Student: The target is UDP-N-acetylglucosamine kinase from Ligilactobacillus agilis: MKKALILLAGPPGTGKTYFKNMIMARNDNFESTSVDVFKERLYDEIGFDNLDEKKVIDDNALYLFFQKVEEFMTLGKSIISDYPFSDKQYSELQRLSQKYGYFDITVSMYAADDVLYERQKSRDKDESRHLGHLMTHYHRGDVVKDRSKIEIMKSKKEYLDFNKKRGYNDFRLGYLIKFDVSDFSKADYEGVLREINSLIG

The starting minibinder is: MPSWEDLSPEEKREERFRRRRVPFIELLIRKLKRKIRRGELTEEEIRRREREIKALIREYFKNEPEAAEYFLKELRKAVYGR

The predicted pose of the binder on its target:
């Protein structure tokens, strides 16, 4: 069995975390890490007063993420991570993968534009969504009674244009699997799982 | 000093990491200083935050003692005024 780095990529709203959890439930061989775990921890521990401070926190969270990936690689663990990966993460992930001899798989998850926007909009209104992702300022204990008032929520056009500019479905490290999740009830989760297992042995 | 294009791939990587770590430590110190000046923290909260930032400075700059010393000095100024 190869040491594998599995990257679940694609814009927000594609169910990357759901698929990650499905893989983890069926396979004890993967360690999981994500940039969002570090971001949310820092939002709570540090807080931010404006978007410039949020950016500094987000950049440090990315550094911590790369450190965690390297930690798992020194232990010889296979790794799964979900994030809207882009060029911002590519070079360091490639360097780590080459340094430690990992077999890379990118599962590029995608859906129709209307589906993506509605899923993301519903997600942002969900109480389980960490407010730090949604706010121009945030400190631990902050509450928002009406999430429809959140200032940084994008319009449909802004959301789709941002995703296209970032190239979330253009990201590819290693072997590429394209995975259409426009309709969750018809999505071929089992086929993608079999392909992943065939590639890593 | 060498320009970006003269740096080796490893030097470029370390510079990218330094460019992420330095602003984060500066942010922590600046936020602590502001909260102290505004009277928003108890003495206990100030000392806890000071200890936490010290530990982070030592971890982030464990191989860069001059940078660690610089930031420890800046933290001391923020907490004690000099």
């Amino acid at each position: 069995m190869k040491k594998a780095l599995i990257l679940l990529a694609g814009p927000p709203g594609t169910g990357k975390t759901y698929f990650k959890n499905m893989i983890m439930a069926r396979n004890d061989n993967f360690e999981s890490t994500s940039v969002d775990v570090f971001k949310e921890r820092l939002y709570d521990e540090i807080g931010f007063d404006n978007l410039d401070e949020k950016k500094v926190i987000d950049d440090n969270a990315l550094y911590l993420f790369f450190q965690k990936v390297e930690e798992f690689m020194t232990l010889g663990k296979s790794i799964i991570s979900d994030y809207p990966f882009s060029d911002k993460q590519y070079s360091e992930l490639q360097r780590l993968s080459q340094k430690y001899g990992y077999f890379d798989i990118t599962v590029s998850m995608y859906a129709a534009d209307d589906v993506l926007y509605e899923r993301q909009k519903s997600r942002d209104k969900d109480e389980s969504r960490h407010l730090g992702h949604l706010m121009t300022h945030y400190h631990r204990g902050d509450v928002v009674k009406d999430r429809s008032k959140i200032e940084i929520m994008k319009s449909k056009k802004e959301y789709l244009d941002f995703n296209k500019k970032r190239g979330y479905n253009d990201f590819r490290l290693g072997y590429l699997i394209k995975f259409d999740v426009s309709d969750f009830s018809k999505a071929d989760y089992e086929g993608v799982l079999r392909e992943i297992n065939s590639l890593i042995g | 000093m060498p320009s970006w294009e003269d740096l080796s791939p490893e030097e470029k990587r370390e510079e990218r990491f330094r460019r992420r770590r330095v602003p984060f430590i500066e942010l922590l110190i600046r936020k602590l200083k502001r909260k102290i000046r505004r009277g928003e923290l108890t003495e206990e909260e100030i000392r806890r935050r000071e200890r936490e930032i010290k530990a982070l400075i030592r971890e982030y700059f464990k191989n860069e003692p001059e940078a660690a010393e610089y930031f420890l000095k800046e933290l001391r100024k923020a907490v004690y005024g000099r």

Tutor: All structures and binding effects here are computed, and none of these binders has been made or assayed.

Student: What does F17P+Y60F do to the binder?

Tutor: The modelled interaction gets weaker. In the template, our best design so far, binder F17 rests against target Y63, F66 and E92, while binder Y60 touches target Y63 and hydrogen-bonds to target N60. Proline may distort the first helix, and phenylalanine lacks tyrosine's hydroxyl, but the mutant's placement is too uncertain to confirm either explanation.

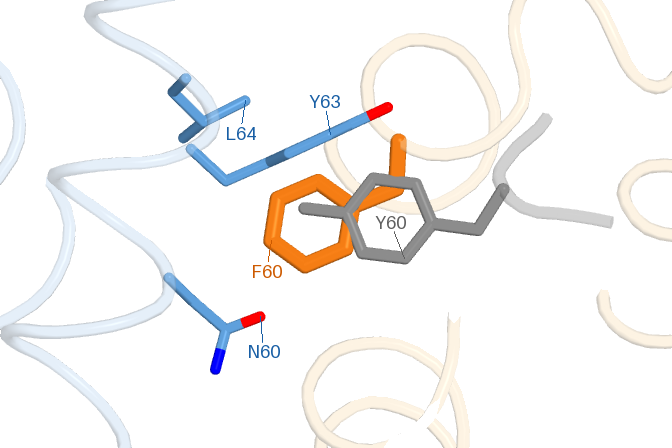
Y60F near target N60, Y63 and L64, with the old side chain gray, the new one orange and target residues blue. The close-ups each come from a single predicted structure, whose polar contacts are dashed; only those that persist from model to model count as bonds in the text.

Student: And F17R alone?

Tutor: Predicted affinity is essentially unchanged, so the template stays. Arginine keeps the contact with target Y63, gives up F66 and E92, and forms a salt bridge with E70. It also nears the target's positive R95, so gains and losses may cancel.

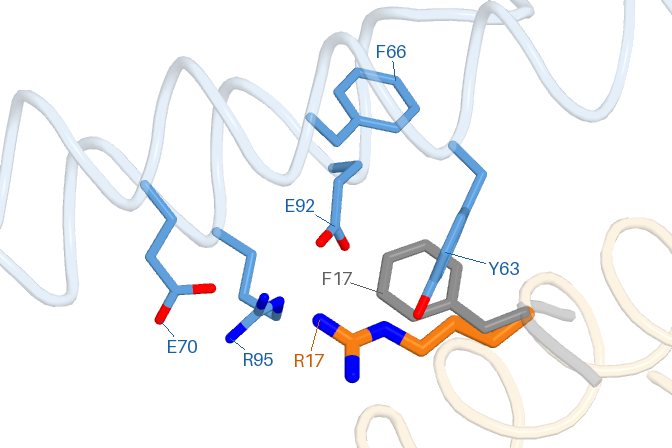
F17R with target Y63, F66, E70, E92 and R95.

Student: How about F17W+F24D+Y60H?

Tutor: That is strongly disfavored by the calculation. Binder F24, in the first helix, normally lies against target I46, V56 and N60, a largely greasy patch where a charged aspartate would be costly to bury. With three mutations and no reliable binding geometry, that is only a suspicion.

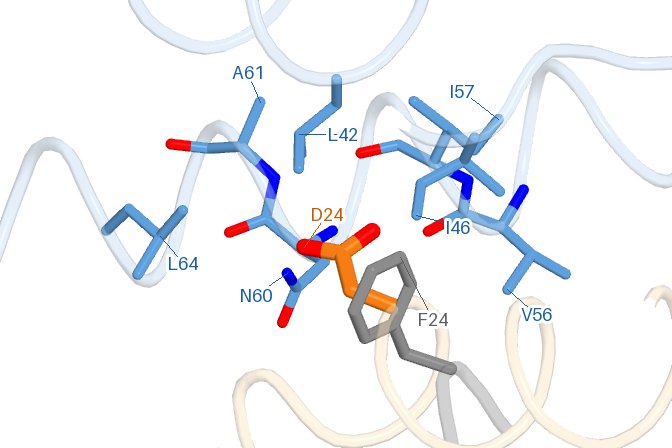
F24D laid onto the template's pose, near target I46, V56 and N60.

Student: What happens with P23D+F24L+Y60M?

Tutor: Predicted affinity decreases. Binder L24 keeps phenylalanine's partners, but D23 only grazes target V56, where proline sat snugly. M60 trades target N60 and Y63 for L64, losing the hydrogen bond. New salt bridges to target R41 and R95 apparently cannot compensate.

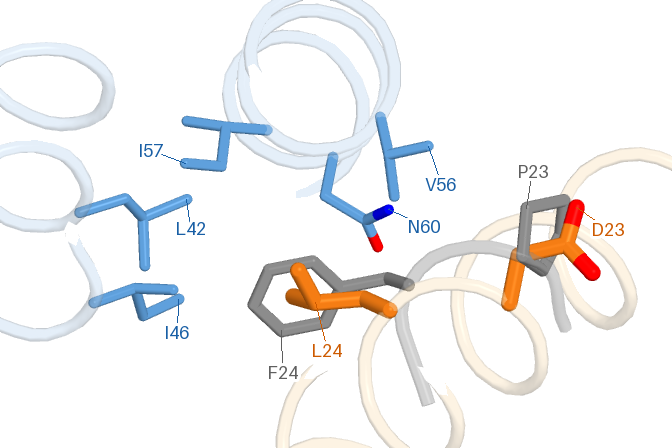
F24L and P23D beside target I46, V56 and N60.

Student: What about R21H?

Tutor: This is predicted to strengthen binding greatly, and it becomes the template. Both side chains lean on target Y63 from the first helix, so the contacts don't explain the gain. Perhaps a compact, mostly neutral ring suits that tyrosine better than a long, flexible cation.

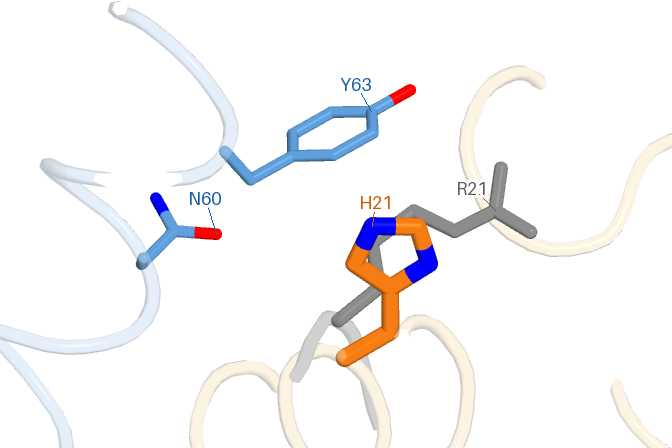
R21H next to target N60 and Y63.

Student: Where does F17K+E64D take us?

Tutor: The modelled interaction gets stronger, and both mutations carry forward. Binder F17 lay against target Y63, which lysine merely brushes. Binder position 64 is in a loop, with no lasting target contact either way. Nothing here accounts for the improvement, though an aromatic at 17 seems dispensable.

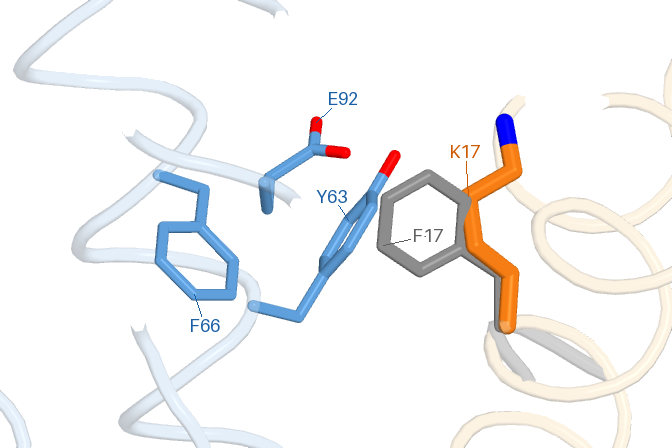
F17K with target Y63, F66 and E92.

Student: And R16K+R20V+E44A?

Tutor: It outperforms the template in silico and replaces it. Binder R20 touched target D59, and valine touches both D59 and N60. A short nonpolar group may fit closely against that target helix. Binder positions 16 and 44 make no persistent target contact, but their contribution can't be separated from valine's.

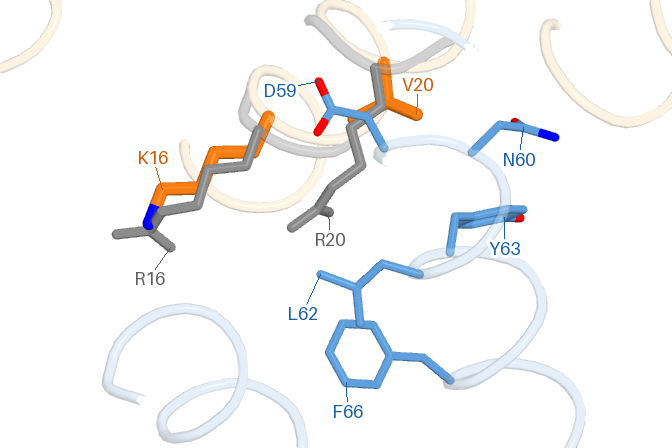
R20V and R16K near target D59, N60 and Y63.

Student: Does R34K matter?

Tutor: The calculation sees little difference, so R34 stays. Either side chain reaches from the first helix to form a salt bridge with D49 in a target loop, suggesting that the positive charge counts more than its shape.

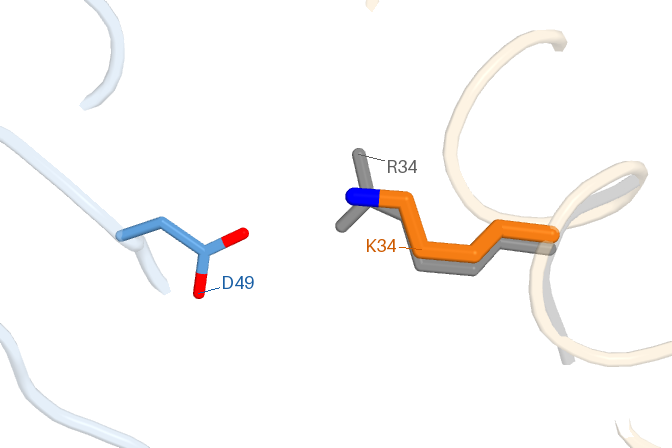
R34K beside target D49.

Student: What comes of P23R+R58K+Y60A?

Tutor: The combination is predicted to weaken binding. Binder R23 still meets target V56, and position 58 stays clear of the target. Alanine at 60, however, loses the second helix's hydrogen bond to target N60 and its packing against N60 and Y63, the likeliest cost.

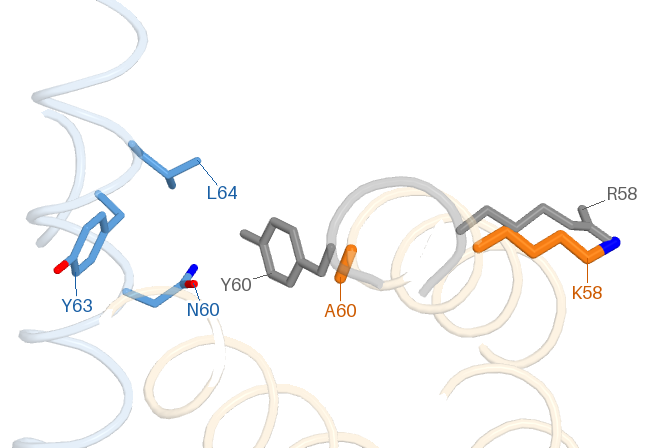
Y60A and R58K with target N60, Y63 and L64.

Student: How does F24Y+L28W fare?

Tutor: It underperforms in silico. Binder Y24 retains phenylalanine's contacts with target L42, I46, V56 and N60, while W28 loses leucine's hold on I46. Tryptophan may be too bulky, or tyrosine's hydroxyl may be unwelcome among nonpolar neighbours.

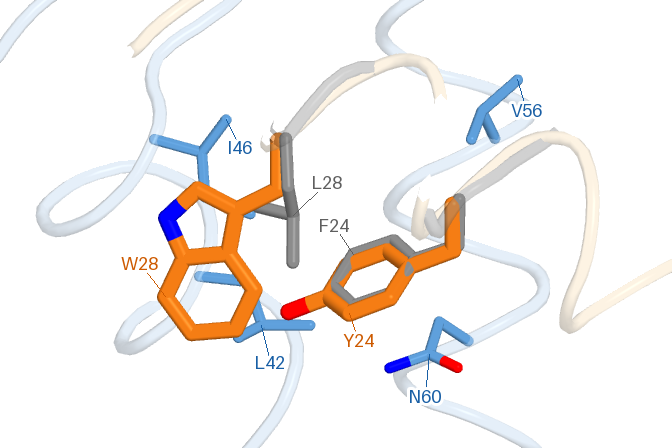
F24Y and L28W near target L42, I46, V56 and N60.

Student: What does H21M+K31N give?

Tutor: A decrease in predicted affinity. Binder M21 leaves target Y63 and just skims N60. N31 still touches target I46 and hydrogen-bonds to its backbone, but lacks lysine's salt bridges to D49 and E53. Binder Y60 also loses its contacts, so the cost may be spread widely.

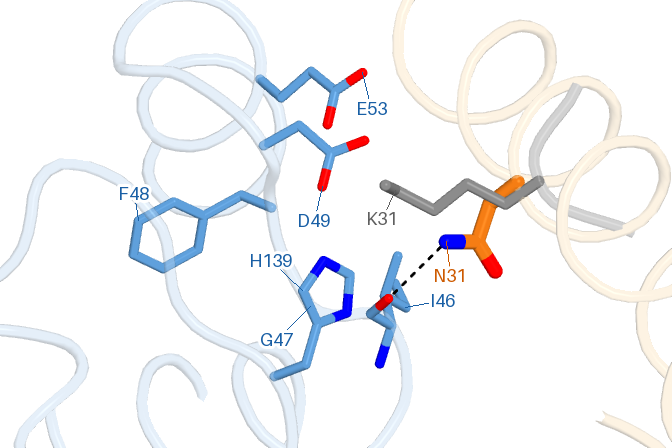
K31N with target I46, D49 and E53.

Student: And K17A+V20D+L27I?

Tutor: The modelled interaction gets much weaker. Binder A17 still touches target Y63, but D20 puts a negative charge beside target D59, where valine packed, probably causing repulsion. I27 keeps target E53 and V56 while losing leucine's contacts with I46 and I57, which may add to the penalty.

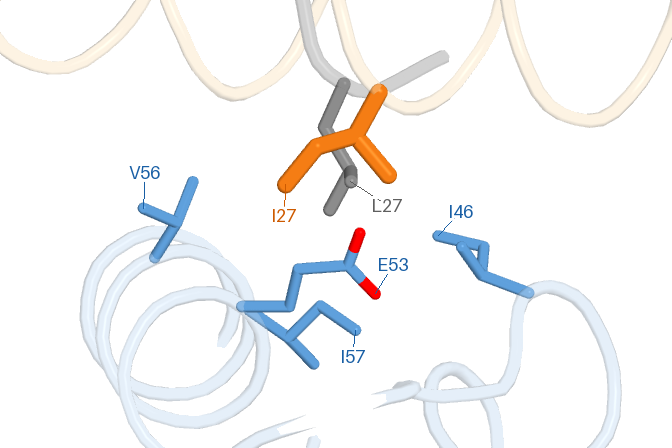
L27I among target I46, E53, V56 and I57.

Student: What about V20Y by itself?

Tutor: Predicted affinity decreases sharply. Tyrosine keeps target D59 but swaps N60 for Y63. Meanwhile binder F24 loses target L42, and binder Y60 no longer packs against target N60. The large ring seems to unsettle the surrounding fit.

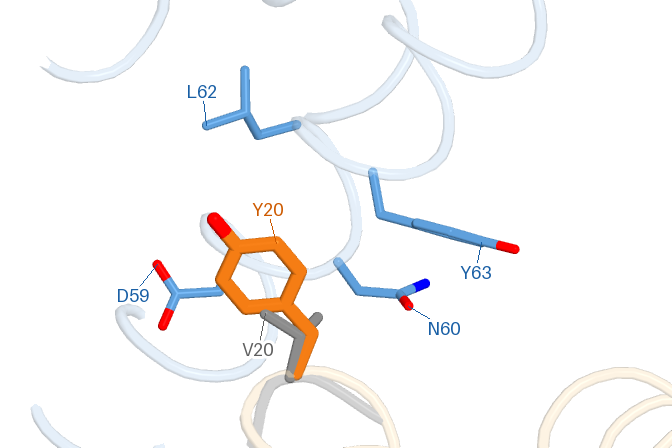
V20Y near target D59, N60 and Y63.

Student: And F24V?

Tutor: The calculation disfavors it heavily. Valine still touches target V56 and N60, but no longer L42 or I46. As the only mutation, it suggests that being nonpolar is insufficient here: the side chain must also span the patch.

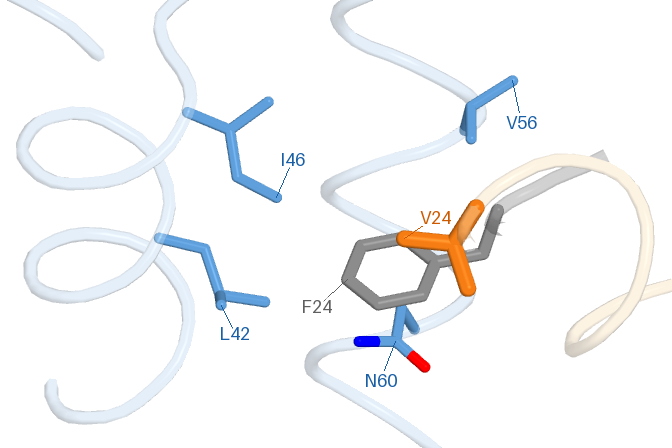
F24V with target L42, I46, V56 and N60.

Student: How does F24L+E59Q compare?

Tutor: It is predicted to weaken binding. Binder position 59 hardly meets target Q67 in either form. Leucine at 24, like valine, misses target L42 and I46. Binder L27 also loses target I57, and binder Y60 loses target N60, so the smaller side chain may loosen its neighbours too.

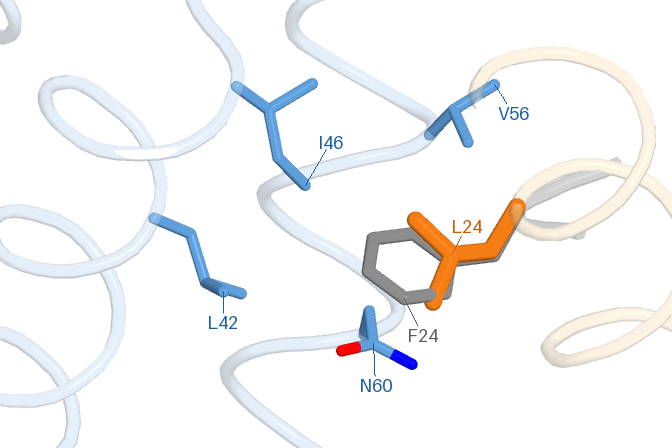
F24L with target L42, I46, V56 and N60.

Student: What happens with H21N+R30K+K31H?

Tutor: This mutant underperforms in silico. Binder K30 adds a salt bridge to target D49 to the one arginine made with E53. H31 keeps target I46, but replaces salt bridges to those two acids with a hydrogen bond to E53. Binder N21 and Y60 both lose target Y63. New contacts elsewhere, including target H139, seem not to repay these losses.

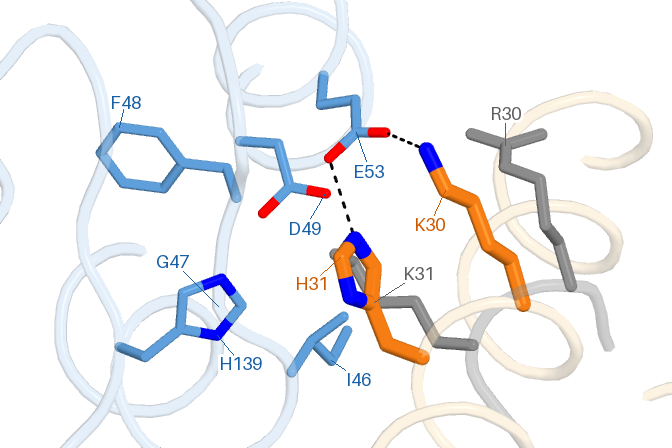
K31H and R30K near target I46, D49, E53 and H139.

Student: What is the effect of R13M+R34G?

Tutor: The modelled interaction gets weaker. Binder R13 lay against target R95 despite their like charges, and methionine only brushes R95 and E92. G34 loses the salt bridge to target D49, and binder K31 slips off target I46. Glycine may also destabilize the helix, though neither mutation is isolated.

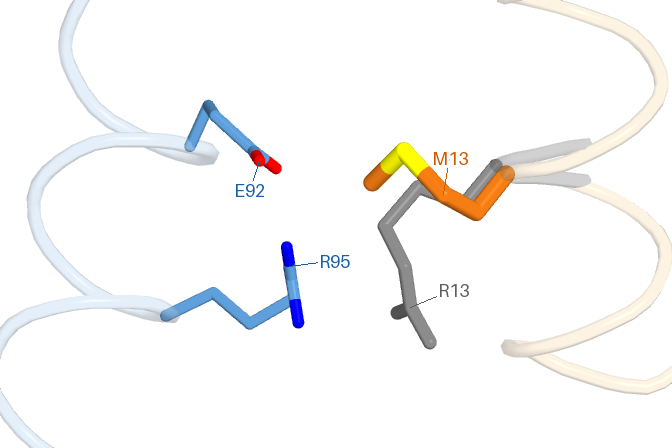
R13M near target E92 and R95.

Student: Which design comes out best overall?

Tutor: The one carrying R16K+F17K+R20V+R21H+E44A+E64D. Its modelled interface is confident, and its predicted binding is far stronger than the starting design's.

Its sequence is: MPSWEDLSPEEKREEKKRRVHVPFIELLIRKLKRKIRRGELTEAEIRRREREIKALIREYFKNDPEAAEYFLKELRKAVYGR

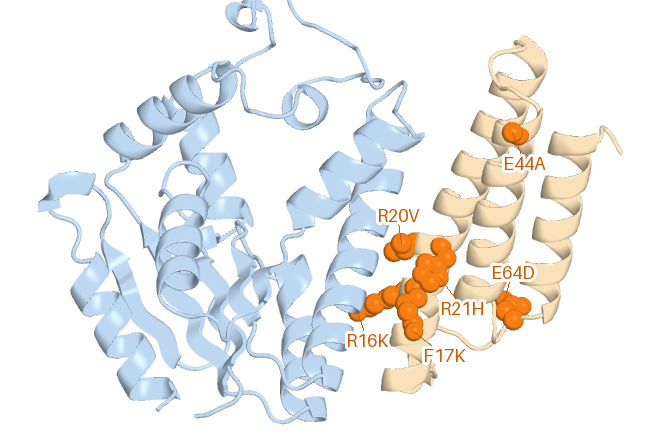
The final complex, with the target pale blue, the binder pale orange and side chains that differ from the start as orange spheres.

Student: So what does this target want from a binder?

Tutor: The predictions favor a helix laying nonpolar side chains over target L42, I46, V56 and I57. Binder F24 spans much of that patch, supported by P23, L27 and L28. Near target D59, N60 and Y63, they favor a small nonpolar residue at binder position 20, histidine at 21, and the second helix's Y60 with its hydrogen bond. Position 17 is more tolerant and accepts a positive charge.

They also favor positive side chains at binder positions 30, 31 and 34, facing target D49 and E53, with arginine or lysine equally suitable at 34.

The clearest things to avoid are shrinking F24 and putting a bulky ring at 20. Acids at 20 or 24, replacing Y60, and removing the charge at 31 or 34 also look unfavorable, though those predictions come only from combined mutations.